Biochemist: Which surface of the target does the binder cover?

Structural biologist: A mostly helical face and an adjoining loop, with aromatic, polar and positively charged side chains. The target is a head-tail connector protein from Secundilactobacillus kimchicus, possibly a single domain of it.

Biochemist: The binder is a nanobody, and numbering is sequential along each chain, with no antibody scheme.

Target: MSETSLDDLKVSLRIDGTNSDDMLTRFIETAESFIKNAINSTDDVSDFVAQDKVKPLFETAVIALASVYYEYRSAVSPYSANVVNLSVNAIIGQLRGLYDTYSERGGFCEKS

Starting nanobody: EVQLVESGGGLVQAGGSLRLSCVASGINIENHLMAWYRQPPGNERDWVATIAGGYTDYADSVKGRFTVSRDNAKNTLYLQMNSLEPEDTATYYCWDGNNNIWGQGTLVTVSS

A model of the two together, with the target as the first chain:
Amino acid sequence: MSETSLDDLKVSLRIDGTNSDDMLTRFIETAESFIKNAINSTDDVSDFVAQDKVKPLFETAVIALASVYYEYRSAVSPYSANVVNLSVNAIIGQLRGLYDTYSERGGFCEKS
Amino acid sequence: EVQLVESGGGLVQAGGSLRLSCVASGINIENHLMAWYRQPPGNERDWVATIAGGYTDYADSVKGRFTVSRDNAKNTLYLQMNSLEPEDTATYYCWDGNNNIWGQGTLVTVSS
């Protein structure tokens, strides 16, 4: 949920108070949309990212990307920047792999 | 293939206006952190404006005169430049921060 993600992002960035809440919420929303599209560009993956085994991984990627959006919001040299870094890319790769299994089976198997 | 193409530059008198366009092809920029930079003759590339979702921010030197916007249906980023001054003379570059991709630039010359 975006309120939980906002609190987590604020902790990650060491931001106190609510003055930045509108900006940080917009970064979270933008990052969520980017990652969902990166998982699959045509499918609605909302049910997938809400699955218990997927949600922590998805939220980790969202917080990581939103943190970089915050850092690059102004006046940062782009030559040393990589907004979608190796960690975010690795998580997206894991999400895509999980989604392939999820979509092929119409959900995750309940076996253990 | 994947590219950003700027247009709309030209010669304009001080006090005039221009609108720059950056058309993306091969990528969808809707959920990306996008920015405009400019490189004055003989100088380094300076940050001008950033847009990420509904968030926008501007360099102090252009605040109140320039407006960044995005038309997602056209996959196009805009920079509206008003009250242009000779110090705004530069090559203007569009940047996709999520992919670290630059356009080729469009030259803006502001004469006295």
């Amino acid at each position: 949920m975006s309120e939980t993600s906002l609190d987590d992002l604020k902790v990650s960035l060491r931001i106190d108070g609510t003055n930045s809440d509108d900006m940080l919420t917009r970064f979270i929303e933008t990052a969520e949309s980017f990652i969902k599209n990166a998982i699959n560009s045509t499918d609605d993956v909302s049910d997938f990212v809400a699955q218990d085994k997927v949600k922590p991984l998805f939220e980790t990627a969202v917080i990581a990307l939103a943190s970089v959006y915050y850092e690059y919001r102004s006046a940062v040299s782009p030559y040393s920047a990589n907004v979608v870094n190796l960690s975010v890319n690795a998580i997206i790769g894991q999400l895509r792999g999980l989604y392939d299994t999820y979509s092929e089976r119409g959900g995750f198997c309940e076996k253990s | 293939e994947v590219q950003l193409v700027e247009s709309g530059g030209g010669l304009v008198q001080a006090g005039g206006s221009l609108r720059l366009s950056c058309v993306a092809s091969g990528i969808n920029i809707e959920n990306h952190l996008m920015a405009w930079y400019r490189q004055p003759p003989g100088n380094e590339r300076d940050w001008v404006a950033t847009i990420a979702g509904g968030y926008t921010d501007y360099a102090d030197s252009v605040k109140g005169r320039f407006t960044v916007s995005r038309d997602n249906a056209k996959n196009t980023l805009y920079l509206q430049m008003n009250s242009l001054e000779p110090e705004d003379t530069a090559t203007y570059y569009c940047w996709d921060g999520n992919n670290n991709i630059w356009g080729q630039g469009t030259l803006v010359t502001v004469s006295s």

Structural biologist: The structures and the direction of every binding change are computed, with no measurement to confirm them. Each variant is made from the incumbent, the best design so far, and compared with it.

Biochemist: What does p.Asn31Tyr do in CDR1?

Structural biologist: Predicted affinity is higher, making this the incumbent. Asn31 lies against target Ser33 and Phe34; the tyrosine keeps both and reaches target Asn37, though a backbone hydrogen bond to target Tyr69 drops out. Binder Gly54 also gains a backbone hydrogen bond to target Arg26, so the benefit may not be purely local.

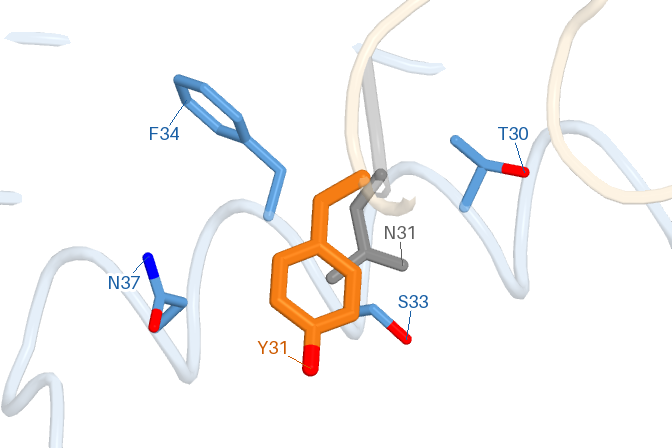
The p.Asn31Tyr replacement beside target Thr30, Ser33, Phe34 and Asn37, with the old side chain gray, the new one orange and target residues blue. Only one of the repeated predictions is pictured each time, with dashes for its possible hydrogen bonds; only those that persist from model to model count as bonds in the text.

Biochemist: And p.Thr50Phe, in CDR2?

Structural biologist: It is expected to be a weaker binder. Thr50 hydrogen-bonds to the backbone of target Arg73. Phenylalanine still touches that arginine and adds target Phe27 and Tyr72, but has no hydroxyl for the bond. Binder Trp47 loses target Ser74, and binder Tyr37 switches its hydrogen bond from the target's Ala75 backbone to Tyr72, suggesting that the ring disturbs the fit along the loop.

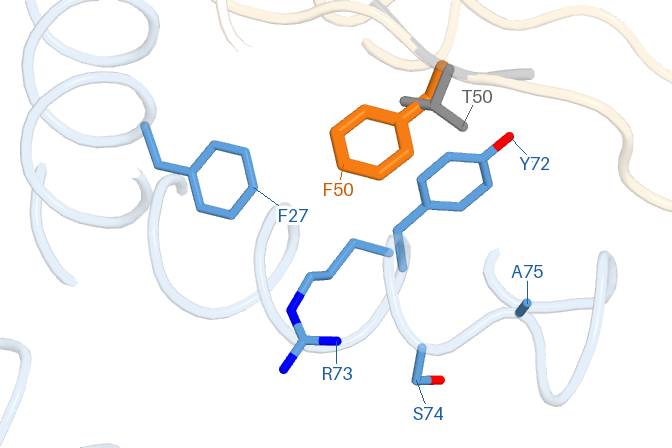
The p.Thr50Phe replacement with target Phe27, Tyr72, Arg73, Ser74 and Ala75.

Biochemist: How does p.Gly53Tyr fare in the same CDR?

Structural biologist: Predicted affinity is lower. The backbone hydrogen bond to target Thr30 survives, and the ring adds contact with target Glu29 and Thr30. However, neighboring binder Gly54 loses its bond to target Arg26, perhaps because the loop must adjust to the bulk.

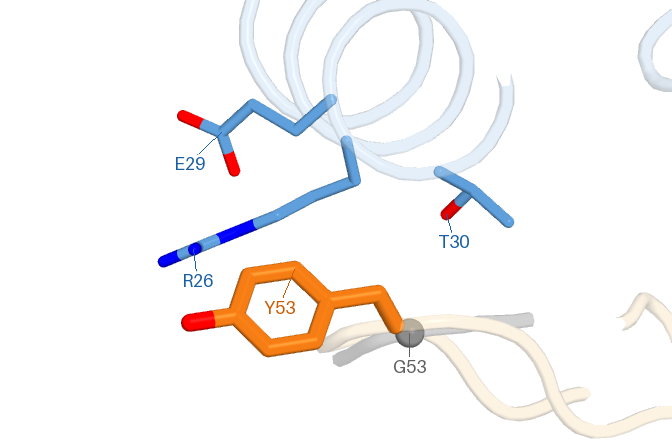
The p.Gly53Tyr replacement near target Arg26, Glu29 and Thr30.

Biochemist: What about that neighbor, with p.Gly54Ile?

Structural biologist: A weaker binder is expected. Isoleucine rests against target Arg26 in place of the glycine's backbone hydrogen bond. Glycine can adopt backbone angles that a branched residue resists, which may matter here.

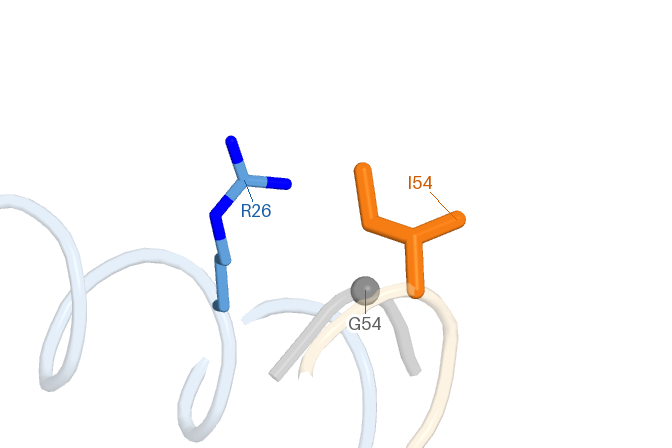
The p.Gly54Ile replacement next to target Arg26.

Biochemist: Back in CDR1, what comes of p.Tyr31Leu?

Structural biologist: Predicted affinity is lower than with tyrosine. Leucine meets the same target residues, Ser33, Phe34 and Asn37. In CDR3, binder Asn98 and Asn100 gain hydrogen bonds to target Asn85 and Asn82 respectively, while Asn98 leaves target Val84. These contacts do not explain the decline.

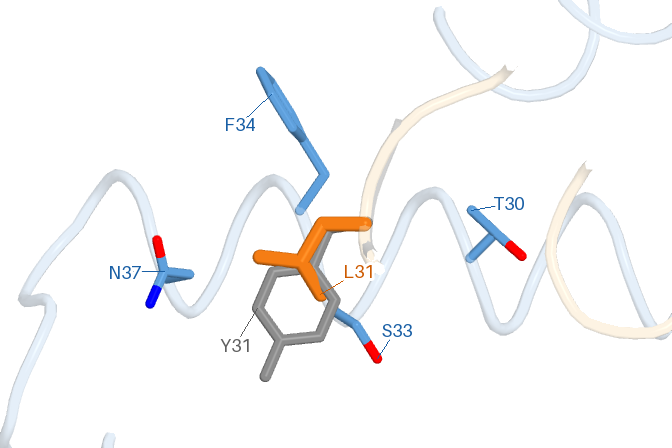
The p.Tyr31Leu replacement with target Thr30, Ser33, Phe34 and Asn37.

Biochemist: How about p.Tyr55Lys in CDR2?

Structural biologist: This variant is expected to be a weaker binder. Tyr55 spans target Met23, Arg26, Phe27 and Arg73, whereas lysine retains only Met23. Hydrogen bonds from binder Tyr37 and Gly54 go too. A broad ring probably suits this patch better than a positive charge near two arginines.

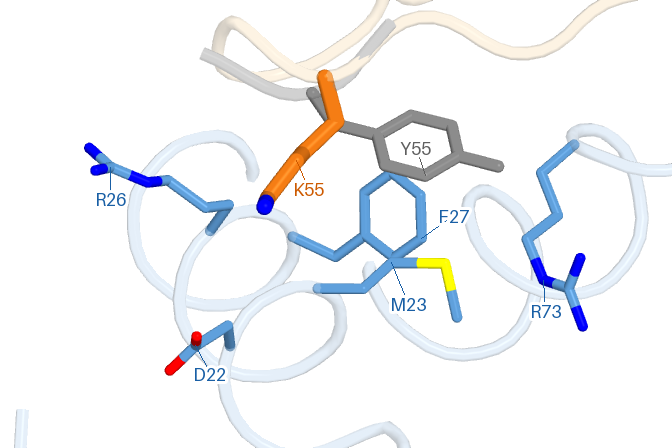
The p.Tyr55Lys replacement among target Asp22, Met23, Arg26, Phe27 and Arg73.

Biochemist: What happens with p.Tyr31Thr?

Structural biologist: Predicted affinity is lower, so Tyr31 stays. Threonine touches target Ser33 and Phe34 but falls short of Asn37, and binder Asn98 trades contact with target Val84 for a backbone hydrogen bond to Asn85. Lost reach is a doubtful explanation, since leucine reaches Asn37 and also does worse.

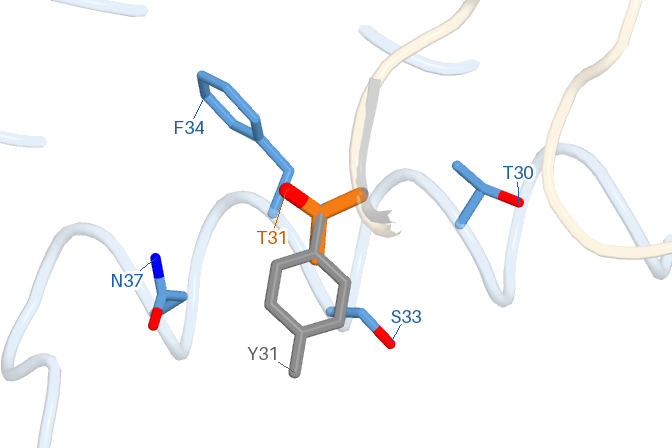
The p.Tyr31Thr replacement beside target Thr30, Ser33, Phe34 and Asn37.

Biochemist: And p.Ala52Asp in CDR2?

Structural biologist: It is expected to be a much weaker binder. Ala52 sits against target Phe27, but the aspartate variant has no reliable modelled arrangement, so its contacts are unknown. Burying a carboxylate beside that ring would plausibly be costly.

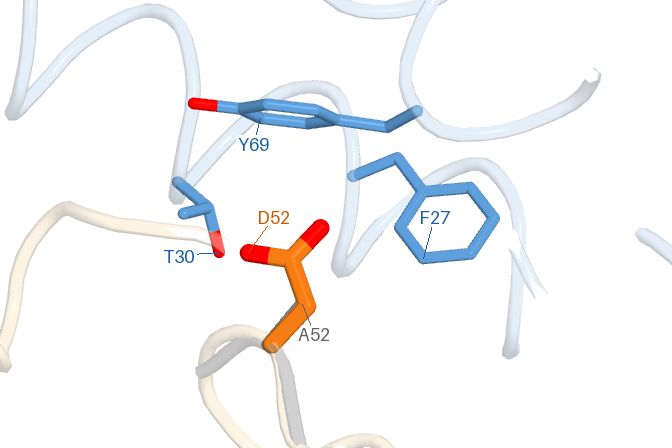
The p.Ala52Asp variant laid onto the earlier design's pose, with target Phe27, Thr30 and Tyr69.

Biochemist: What does p.His32Gln give in CDR1?

Structural biologist: Lower predicted affinity. Both side chains contact target Phe34, and binder Asn100 even gains a hydrogen bond to the backbone of target Ala81. Histidine's flat ring may fit the phenylalanine better than a flexible amide, but the contacts leave that open.

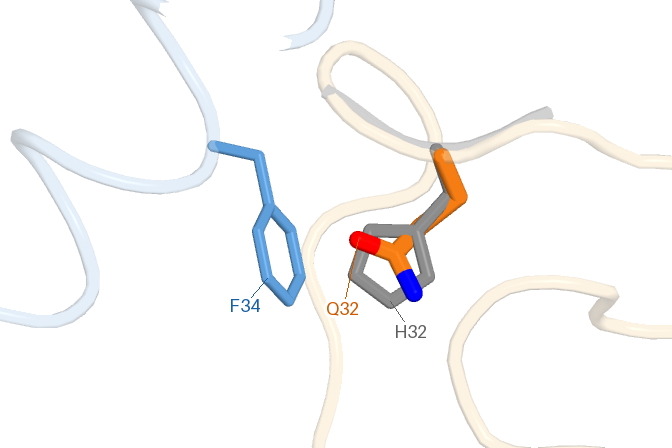
The p.His32Gln replacement next to target Phe34.

Biochemist: How does p.Ala52Ile compare?

Structural biologist: Predicted affinity is much higher, and it becomes the incumbent, with Tyr31 retained. Where alanine touches only target Phe27, isoleucine also reaches Thr30, Tyr69 and Arg73. It seems to fill a largely nonpolar hollow between the target's helices. In CDR3, binder Gly97 and Asn100 gain hydrogen bonds to the backbones of target Val83 and Ala81 respectively.

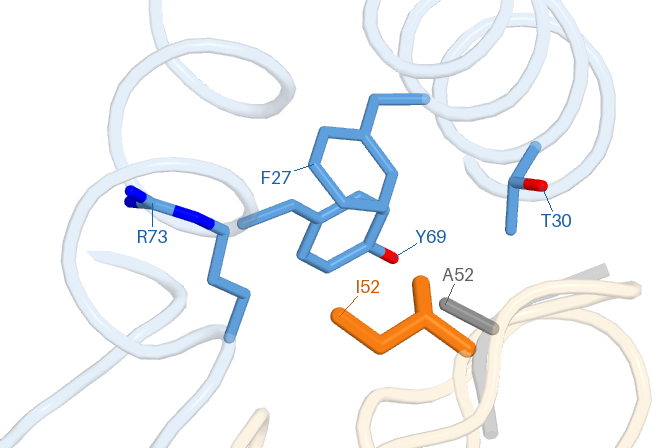
The p.Ala52Ile replacement among target Phe27, Thr30, Tyr69 and Arg73.

Biochemist: In CDR3, then, what about p.Gly97Leu?

Structural biologist: A stronger binder is expected, so Leu97 joins Tyr31 and Ile52 in the incumbent. The glycine's backbone bond to target Val83 gives way to one with Asn85, and the new side chain nestles against target Val68 and Tyr72. Covering that hydrophobic surface apparently outweighs binder Asn98 losing target Val84 and binder Asn100 losing its bond to target Ala81.

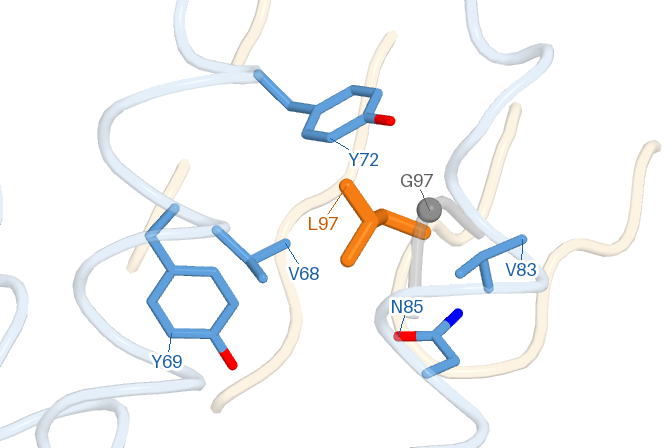
The p.Gly97Leu replacement with target Val68, Tyr69, Tyr72, Val83 and Asn85.

Biochemist: And p.Leu97Phe?

Structural biologist: Predicted affinity is lower. Phenylalanine keeps the contacts with target Val68 and Tyr72 and the backbone bond to Asn85, and adds Ala81. No lost contact explains the result; the rigid ring may simply fit less comfortably.

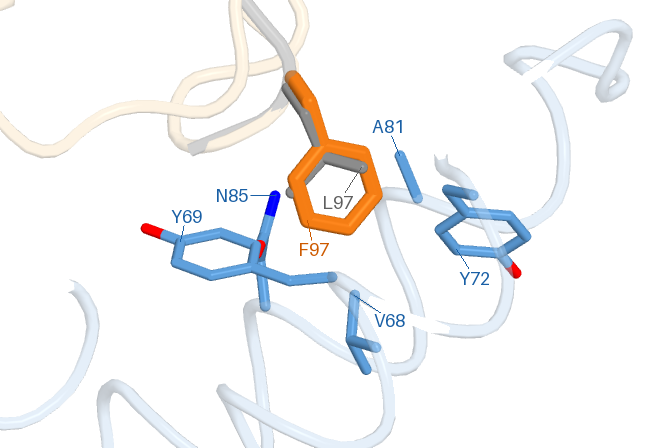
The p.Leu97Phe replacement with target Val68, Tyr69, Tyr72, Ala81 and Asn85.

Biochemist: What does p.Ile52Phe do in CDR2?

Structural biologist: It is expected to be a far weaker binder. The ring still meets target Phe27, Thr30 and Tyr69 but loses Arg73. New contacts from binder Asp57 to target Ser74 and binder Leu97 to target Tyr69 do not compensate. The hollow probably demands a particular size and shape as well as hydrophobicity.

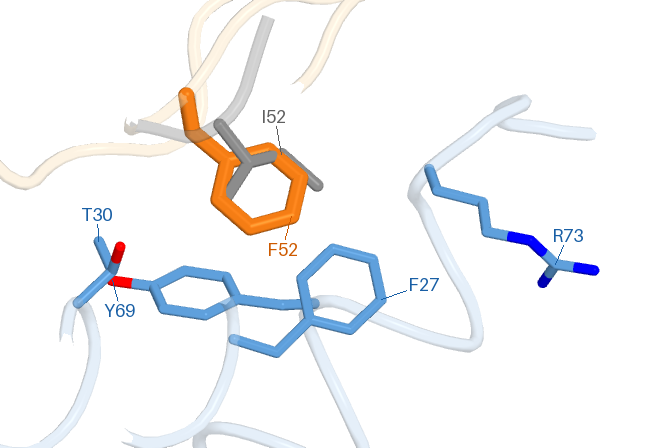
The p.Ile52Phe replacement among target Phe27, Thr30, Tyr69 and Arg73.

Biochemist: How does p.Tyr31Trp turn out?

Structural biologist: Predicted affinity is about the same, and the incumbent stands. In this background Tyr31 touches target Thr30, Ser33 and Phe34, with a backbone hydrogen bond to Tyr69. Tryptophan preserves all that and adds target Asn37, to no evident benefit.

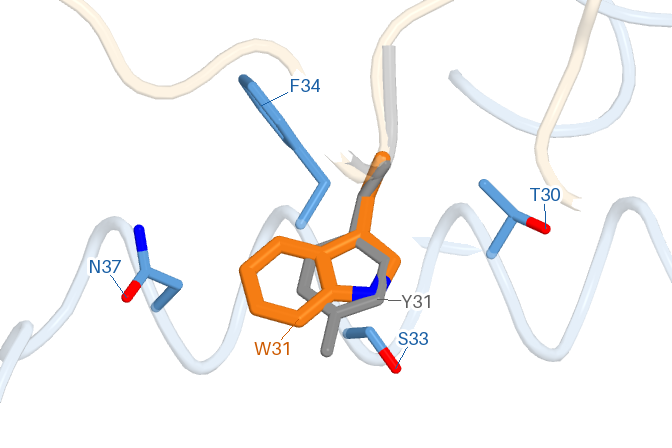
The p.Tyr31Trp replacement beside target Thr30, Ser33, Phe34 and Asn37.

Biochemist: What about p.Asp57Asn in CDR2?

Structural biologist: Predicted affinity is much lower. Asp57 only grazes target Arg73 and Ser74, yet with asparagine the complex cannot be placed with confidence. Such slight contact does not explain the drop. Since the shape hardly changes, I suspect lost charge attraction to the arginine, which can act without close packing.

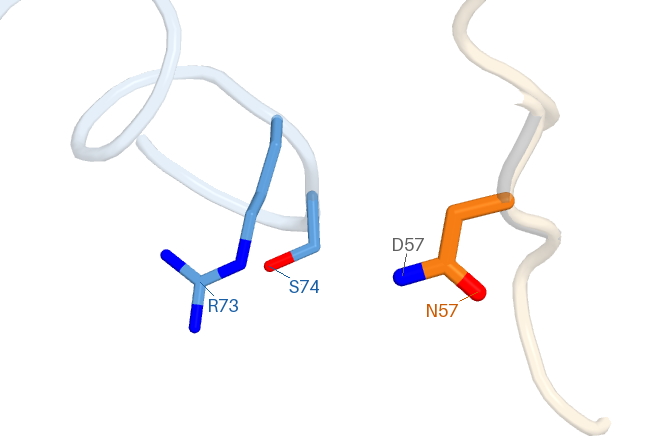
The p.Asp57Asn variant laid onto the earlier design's pose, with target Arg73 and Ser74.

Biochemist: And p.Asp57Glu?

Structural biologist: Predicted affinity is essentially unchanged, so Asp57 stays. Glutamate brushes target Arg73 and no longer Ser74. Tolerating a longer acid but not a neutral amide supports the inference that charge matters here.

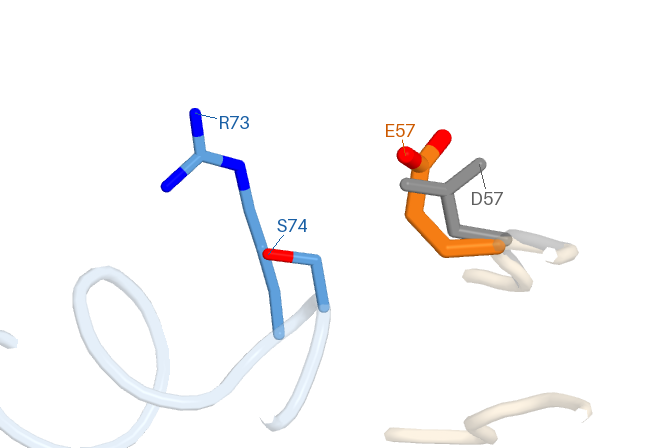
The p.Asp57Glu replacement near target Arg73 and Ser74.

Biochemist: What does p.Tyr31Ser do?

Structural biologist: It is expected to bind about as well, and Tyr31 is kept. Serine loses target Thr30 but retains Ser33, Phe34 and the backbone bond to Tyr69. A ring therefore seems dispensable in this background. Asparagine, leucine and threonine do worse than tyrosine, but those comparisons lack binder Ile52 and Leu97, so no simple size rule follows.

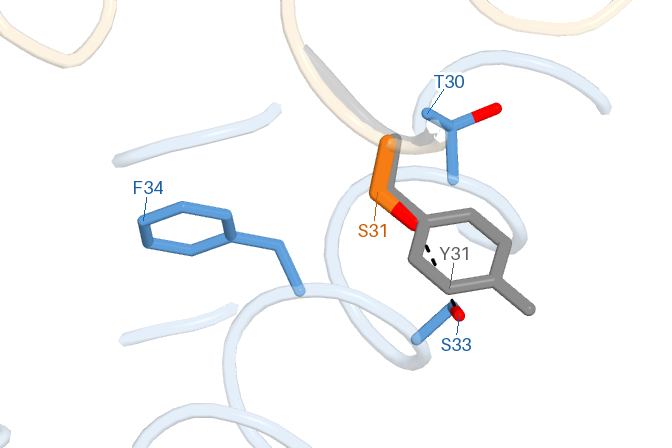
The p.Tyr31Ser replacement beside target Thr30, Ser33 and Phe34.

Biochemist: Which design is best overall?

Structural biologist: The one carrying p.Asn31Tyr + p.Ala52Ile + p.Gly97Leu. Its predicted affinity is much higher than the starting nanobody's, and its interface is modelled with confidence.

Final nanobody: EVQLVESGGGLVQAGGSLRLSCVASGINIEYHLMAWYRQPPGNERDWVATIIGGYTDYADSVKGRFTVSRDNAKNTLYLQMNSLEPEDTATYYCWDLNNNIWGQGTLVTVSS

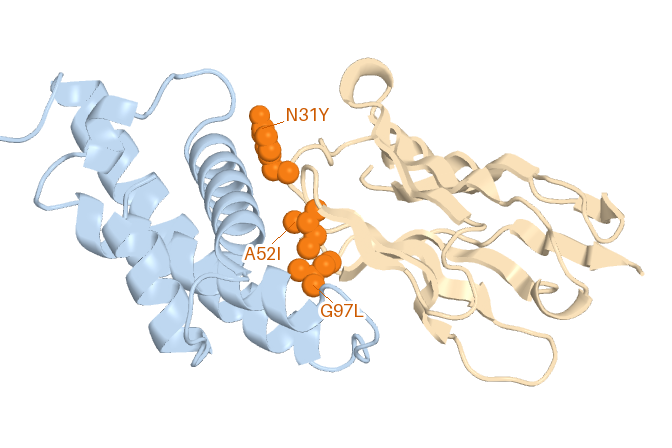
The whole final complex, with the target pale blue, the binder pale orange and the side chains that differ from the start as orange spheres.

Biochemist: So what does this target want from a binder?

Structural biologist: The predictions favor medium-sized aliphatic side chains at two binder positions: above all Ile52, against target Phe27, Thr30, Tyr69 and Arg73, and then Leu97, against target Val68 and Tyr72. Around target Arg73, they favor the binder's hydrogen-bonding Thr50, aromatic Tyr55 and an acid at 57. They also favor keeping binder Gly53, Gly54 and His32, while position 31 accepts tyrosine, tryptophan or serine in the final background. Binder Leu33, Tyr37, Trp47, Trp95, Asn98, Asn100 and Trp102 complete the modelled interface, but their preferences are untested.

The predictions argue against phenylalanine at binder positions 50, 52 or 97, aspartate at 52, lysine at 55, bulk in place of those CDR2 glycines, and neutralizing 57. Touching more of the target is not enough, particularly when it costs an existing hydrogen bond.